The target was a PIN domain-containing protein from Thiotrichaceae, possibly one domain of a longer chain. Its binding site was largely helical, with aromatic and aliphatic side chains lying among polar and acidic ones.

Target sequence: MALTYLDTSALAKWYLNEPRANEFSTWIQEQDDTHISSLTVTEFRCLLARRRRTREFSMEIEQWVFATFEMDIHDGHLIVHPLNDLHASGAVHLINSLPTVALRSLDAMHLSIARDIGARVIVTADRVMVEAANLLGFQVVRFD

The binder was a nanobody of 112 residues, numbered sequentially rather than by an antibody scheme.

Starting sequence: EVQLVESGGGLVQAGGSLRLSCVASGITSGLDFMAWYRQPPGNERDWVATIVDDRTVYADSVKGRFTVSRDNAKNTLYLQMNSLEPEDTATYYCWDYTRKIWGQGTLVTVSS

The predicted pose of the binder on its target:
Amino acid sequence: MALTYLDTSALAKWYLNEPRANEFSTWIQEQDDTHISSLTVTEFRCLLARRRRTREFSMEIEQWVFATFEMDIHDGHLIVHPLNDLHASGAVHLINSLPTVALRSLDAMHLSIARDIGARVIVTADRVMVEAANLLGFQVVRFD
Amino acid sequence: EVQLVESGGGLVQAGGSLRLSCVASGITSGLDFMAWYRQPPGNERDWVATIVDDRTVYADSVKGRFTVSRDNAKNTLYLQMNSLEPEDTATYYCWDYTRKIWGQGTLVTVSS
Repeated sequence: MALTYLDTSALAKWYLNEPRANEFSTWIQEQDDTHISSLTVTEFRCLLARRRRTREFSMEIEQWVFATFEMDIHDGHLIVHPLNDLHASGAVHLINSLPTVALRSLDAMHLSIARDIGARVIVTADRVMVEAANLLGFQVVRFD
Repeated sequence: EVQLVESGGGLVQAGGSLRLSCVASGITSGLDFMAWYRQPPGNERDWVATIVDDRTVYADSVKGRFTVSRDNAKNTLYLQMNSLEPEDTATYYCWDYTRKIWGQGTLVTVSS
């Protein structure tokens, strides 16, 4: 099977009340495993903290949702790849090579990591990521 | 395989009560981390209540009126809704945080 990379916008649909969450849940159940990065872990933690601050979660729910995410990593459903300086250099290159796309730094980091690990499929709910990933020759599974 | 099916919705007068059920099938362990959400007509789906083990947490709009419980022997999650208001009109969904499954929903209509 082709190596599939999820950005944080896609991952959120698995754990949270999001548009098209039911579709995402059906889709991911058909996958053996999916790939994320250390960047994803940090971004998801921040996303949960933001939901707590806007009173969508209590602190207890925030902690239990993150624990569920950690268990999915432990059980091998999500494979976490490390982040390093070569990904940052790669992200600069990707931004330079896509001048017509409003690619943000963290989006470029995700793409740099995905390329480094040999991903062929990008899963995203971010329209900018869809555009950038298509231009870079990835297959795109979109949930925007 | 694993499915959540809600039931117990219907038409009720303001001030009335309803009890919703969410029956899980195809599971081998209990319903340890569950929630109720609701979607008012024409609006986004909103959180109602969560149960984690023996602890419950409620949205401010339903505190004191709604109670979540479960019976793991029957693989069933319940939502007892009292003192219903027209603003409680919505399709109610159960959500399993662990298995990441949504139910298909049950409609509650509260008439004034």

All structures and outcomes described here were computed, and none was tested by experiment. Each variant carried mutations in the nanobody and was compared with the parent, the best design up to that point.

The first variant combined Ser29His in CDR1, where the serine made no lasting contact, with Val52Tyr in CDR2, where the valine lay against target Trp64. The pair was predicted to stabilize the complex greatly, and the variant became the parent. His29 stayed clear of the target, while Tyr52 met Trp64, now joined by binder Thr50 and Arg55. Binder Arg45 gained a hydrogen bond to target Asn22, and binder Asp60 lost its salt bridge to the target's own Arg55. Fuller coverage of the Trp64 ring was a plausible cause, although neither mutation was tested alone.

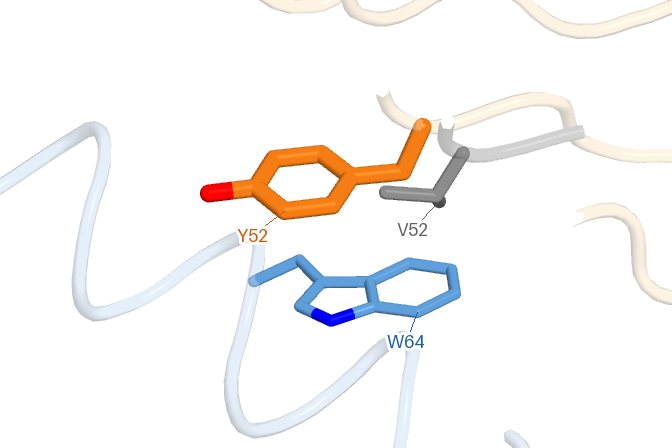
Val52Tyr beside Trp64, with the old side chain in gray, the new one in orange and target residues in blue. Throughout, dashed lines are the polar contacts of just the one model drawn; the discussion ignores those that don't recur across predictions.

Thr50Ile replaced a CDR2 threonine that touched target Ile61 and Trp64. The modelled interaction became much weaker, and no reliable binding arrangement emerged. Isoleucine may have been too large for the space, or the threonine hydroxyl may have mattered.

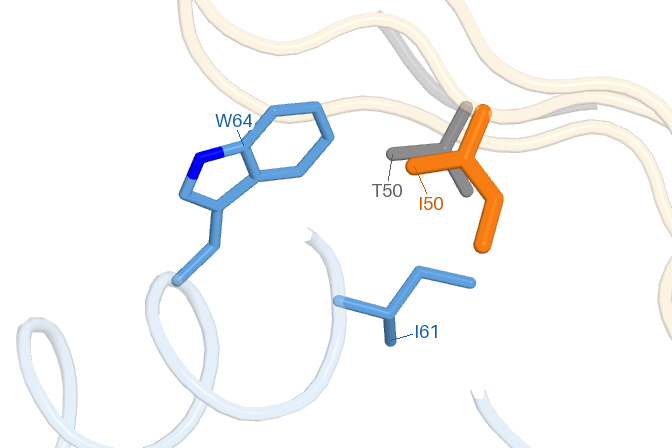
Thr50Ile with target Ile61 and Trp64.

Arg55Leu altered a CDR2 residue resting on target Trp64, and the accompanying Tyr97Arg a CDR3 ring against target Ile61 and Val65. Together they were predicted to destabilize the complex severely, leaving its geometry uncertain. A charge beside aliphatic side chains could have been costly, as could the loss of arginine from the tryptophan.

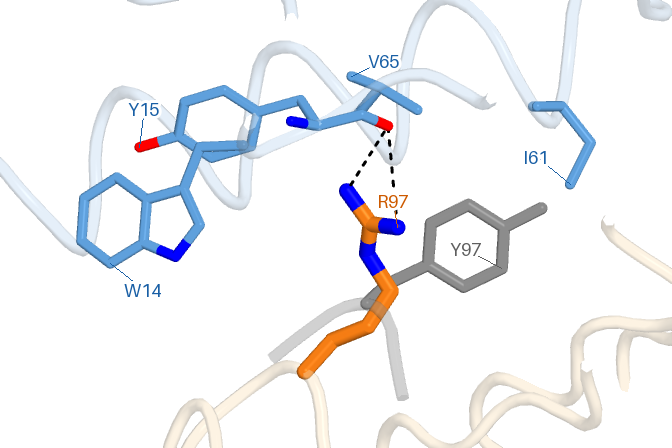
Tyr97Arg with target Trp14, Tyr15, Ile61 and Val65.

Phe33Tyr added a hydroxyl to the CDR1 ring contacting target Trp64 and Val65, while Arg55Ile replaced the arginine on Trp64. The modelled interaction weakened sharply, and the nanobody could not be placed with confidence. Both mutations altered the surroundings of Trp64, so either might have been responsible.

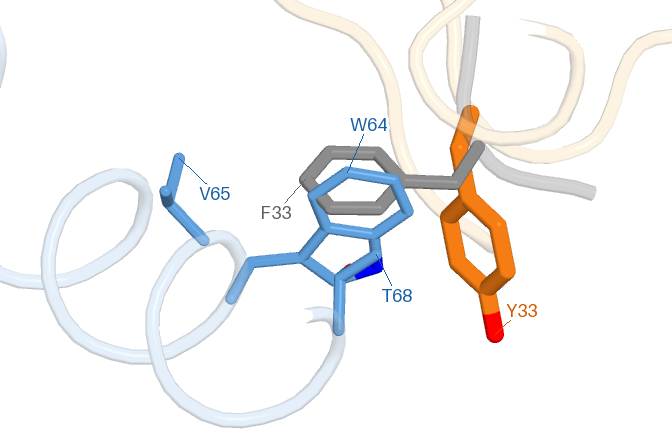
Phe33Tyr with target Trp64, Val65 and Thr68.

Lys100Leu changed a CDR3 lysine that lay along target Trp14 and Tyr15, formed a salt bridge with Asp72 and made a backbone hydrogen bond to Ser25. A large destabilization was predicted, with no dependable structure for the complex. Leucine kept the hydrocarbon character but presumably lacked the reach and charge needed for Asp72.

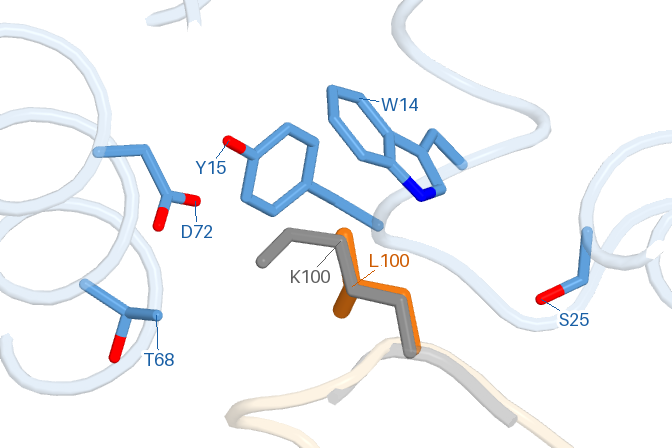
Lys100Leu, laid onto the parent's pose, with target Trp14, Tyr15, Ser25 and Asp72.

Trp95Phe reduced the size of a CDR3 ring touching target Tyr15. The modelled interaction grew stronger, and this variant took over as parent. Phe95 retained the Tyr15 contact. The smaller ring may have fitted more comfortably, but the contacts themselves did not explain the gain.

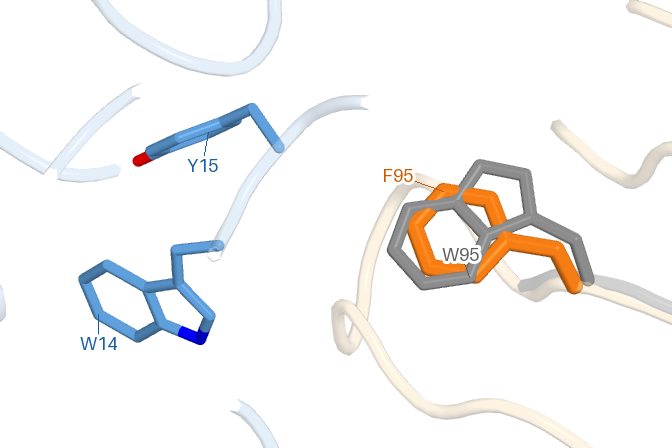
Trp95Phe with target Trp14 and Tyr15.

Phe33Tyr was then made alone, at the ring adjoining target Trp64 and Val65. It was predicted to destabilize the complex strongly, and no convincing arrangement was found. The hydroxyl was therefore enough to do harm, probably by crowding a nonpolar contact or being buried without a partner.

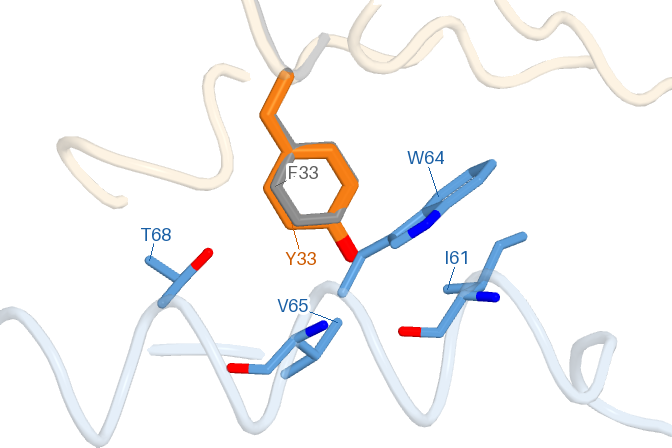
Phe33Tyr, laid onto the parent's pose, with target Ile61, Trp64, Val65 and Thr68.

Thr50Leu returned to the threonine between target Ile61 and Trp64. Again the modelled interaction was far weaker and the geometry unresolved. Leucine and isoleucine branch differently yet fared alike, suggesting that their shared bulk or lack of a hydroxyl was the difficulty.

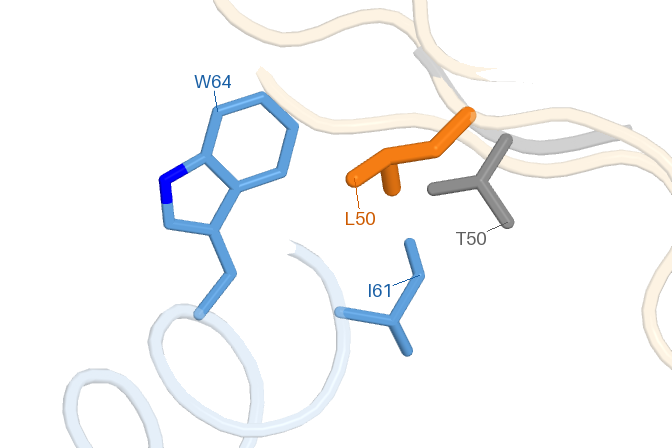
Thr50Leu with target Ile61 and Trp64.

Tyr97Ala removed the ring that, in this parent, rested on target Val65. The predicted result was a much less stable complex with no well-defined structure. A methyl group probably left bare the nonpolar surface that tyrosine had covered.

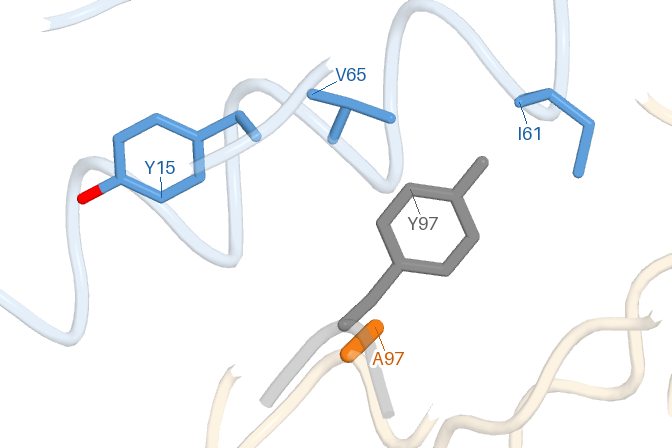
Tyr97Ala with target Tyr15, Ile61 and Val65.

Tyr52Phe took the hydroxyl from the ring on target Trp64, and Tyr97Arg replaced the ring on target Val65. The modelled interaction weakened greatly, and the nanobody's position became uncertain. Every variant lacking Tyr97 had fared badly, which cast suspicion on that mutation without clearing Phe52.

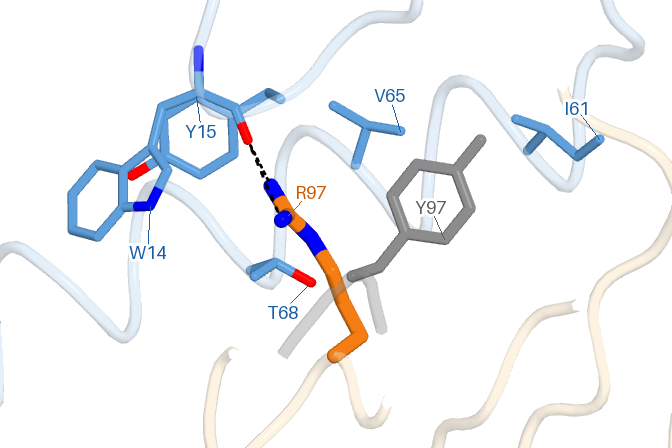
Tyr97Arg with target Trp14, Tyr15, Ile61 and Val65.

Tyr52Thr substituted a short polar side chain for the ring on target Trp64. This was predicted to destabilize the complex substantially. Thr52 formed a hydrogen bond to target Glu60, binder Arg55 made a salt bridge to the same glutamate, and binder Phe33 reached target Ile61. However, binder residues 50, 52 and 55 all lost contact with Trp64, and the new interactions apparently could not compensate.

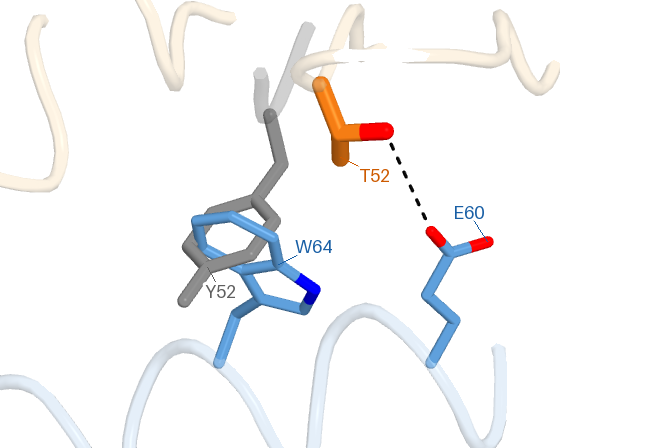
Tyr52Thr with target Glu60 and Trp64.

Lys100Leu was repeated in the Phe95 parent, where the lysine still engaged target Trp14, Tyr15, Ser25 and Asp72. The modelled interaction was once more much weaker, with no trustworthy arrangement. The apparent need for lysine had survived the change at position 95.

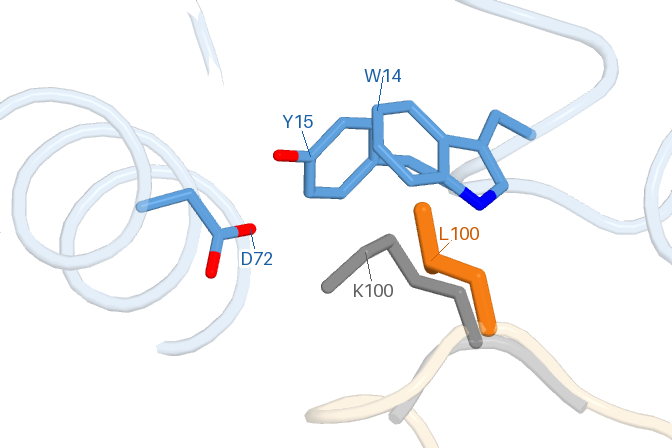
Lys100Leu, laid onto the parent's pose, with target Trp14, Tyr15 and Asp72.

Phe33Asp and Tyr52Trp changed two rings that touched target Trp64, the first of which also met Val65. Severe destabilization was predicted, and the structure was left in doubt. A carboxylate would be expected to suit this nonpolar patch poorly, but the effect of the larger ring at 52 could not be separated.

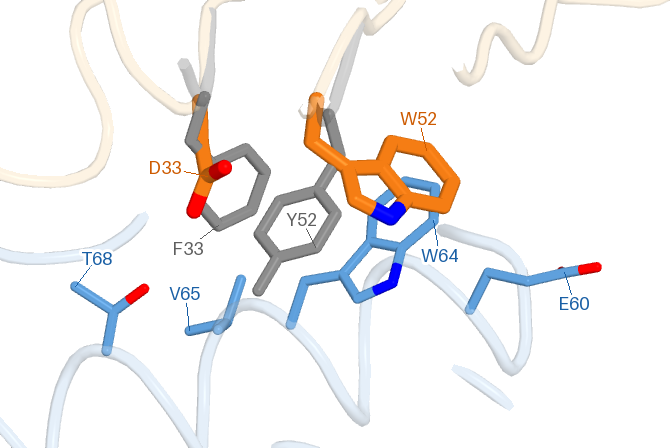
Phe33Asp and Tyr52Trp, laid onto the parent's pose, with target Glu60, Trp64, Val65 and Thr68.

Ile101Val shortened a CDR3 residue that only grazed target Ser25 and Gln29. The modelled interaction was essentially unchanged, and the parent was kept. Valine brushed the same residues, consistent with a peripheral position where one carbon mattered little.

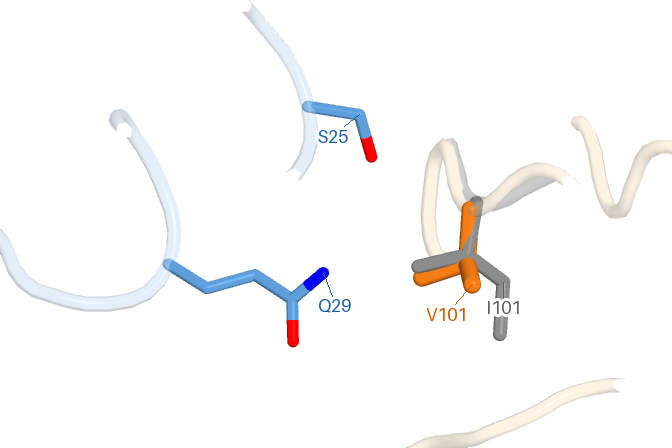
Ile101Val with target Ser25 and Gln29.

Gly30Pro, at a CDR1 position with no persistent contact, was paired with Tyr52Lys, at the ring on target Trp64. Predicted stability stayed about the same, so neither was carried forward. Pro30 remained off the target, while Lys52 lay against Trp64. Unless proline masked a loss, a long aliphatic chain could evidently stand in for the ring where the short threonine could not.

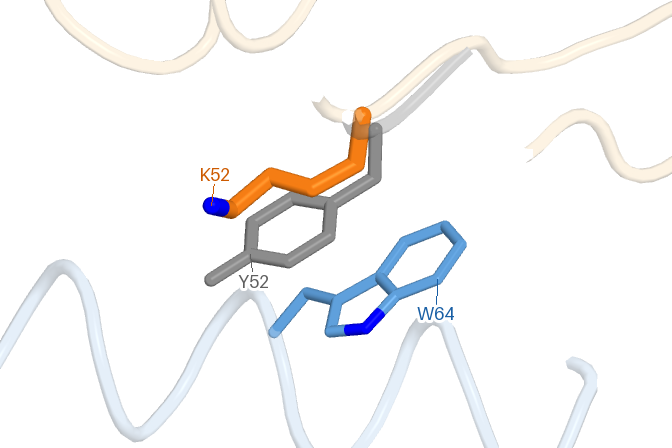
Tyr52Lys with target Trp64.

Asp32Lys reversed the charge of a CDR1 residue that had no regular contact with the target. It was predicted to stabilize the complex, and the variant became the parent. Lys32 made no steady contact either, but binder Arg55 gained a salt bridge to target Glu60 while staying on Trp64. The effect was presumably indirect, perhaps a better electrostatic match to the site's acidic residues.

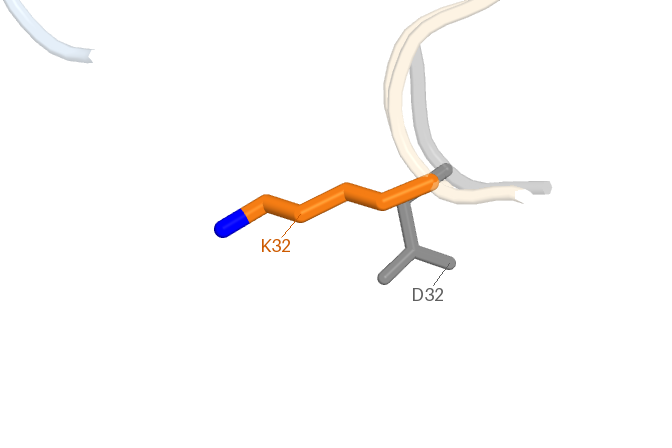
Asp32Lys, with no target residue close enough to be drawn.

Tyr52Lys, at the contact with target Trp64, was next combined with Lys100Ile, at the lysine spanning target Trp14, Tyr15, Ser25 and Asp72. The modelled interaction became far weaker, with no credible placement of the nanobody. Since Lys52 had been tolerated earlier and Leu100 had not, the loss of Lys100 was the likelier cause.

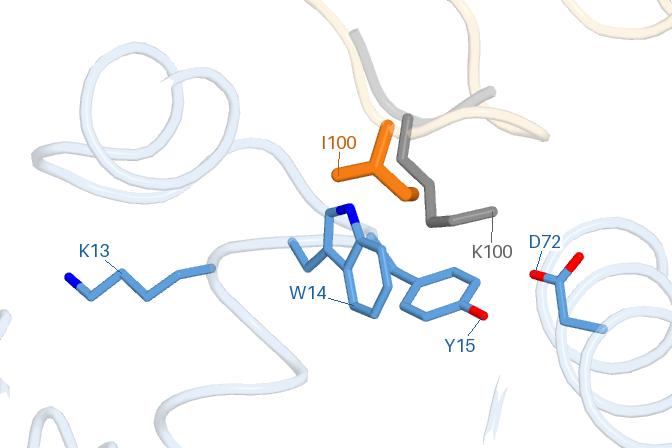
Lys100Ile, laid onto the parent's pose, with target Lys13, Trp14, Tyr15 and Asp72.

Val57Ala trimmed a CDR2 residue lying against target Trp64, and Ile101Val the residue skirting target Ser25 and Gln29. The combination was predicted to destabilize the complex and was not kept. Ala57 left Trp64 and only brushed target Ser58 and Ile61, while the salt bridge from binder Arg55 to target Glu60 disappeared. Val101 kept its marginal contacts and had been neutral alone, which pointed to the alanine.

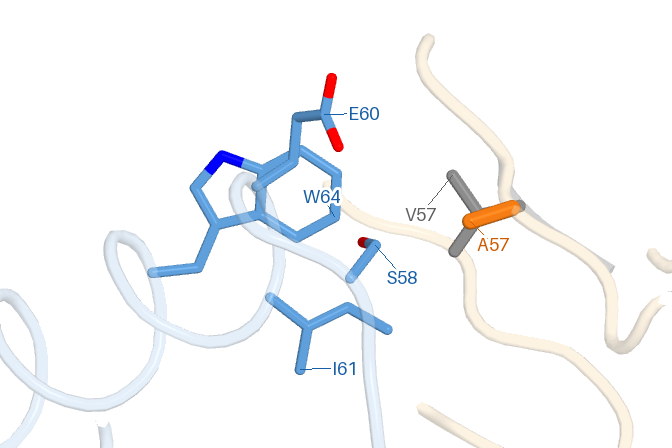
Val57Ala with target Ser58, Glu60, Ile61 and Trp64.

The best design overall carried Ser29His, Asp32Lys, Val52Tyr and Trp95Phe. Its modelled interaction was much stronger than that of the starting nanobody, and its interface was predicted with confidence.

Final sequence: EVQLVESGGGLVQAGGSLRLSCVASGITHGLKFMAWYRQPPGNERDWVATIYDDRTVYADSVKGRFTVSRDNAKNTLYLQMNSLEPEDTATYYCFDYTRKIWGQGTLVTVSS

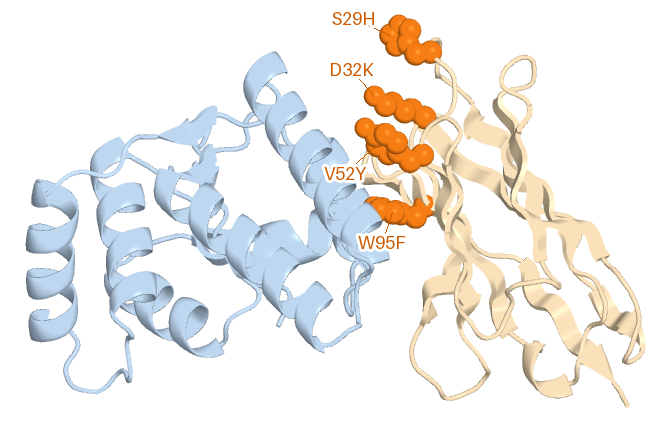
The final complex, with the target in pale blue, the binder in pale orange and the side chains that differ from the start as orange spheres.

Above all, the predictions favored a binder that closely covered target Trp64 and its neighbours Ile61 and Val65. That called for phenylalanine at binder position 33, the small threonine at 50, a long side chain such as tyrosine at 52, valine at 57 and tyrosine at 97. Binder Arg55 linked Trp64 to target Glu60, although it was never mutated alone. At target Trp14, Tyr15 and Asp72, the preference was for binder Lys100, which offered both a hydrocarbon chain and a positive charge, with phenylalanine rather than tryptophan at 95. Lysine was also preferred to aspartate at 32, outside the direct contacts. Framework residues Tyr37, Arg45 and Trp102 met the region around target Asn17 and Asn22, and framework Trp47 met Ile61, but their requirements went untested.

The predictions argued against a hydroxyl or charge at binder position 33, larger aliphatic residues at 50, removal of the ring at 97, an uncharged aliphatic residue at 100, and any shortening at 52 or 57 that uncovered target Trp64, even in exchange for new polar contacts.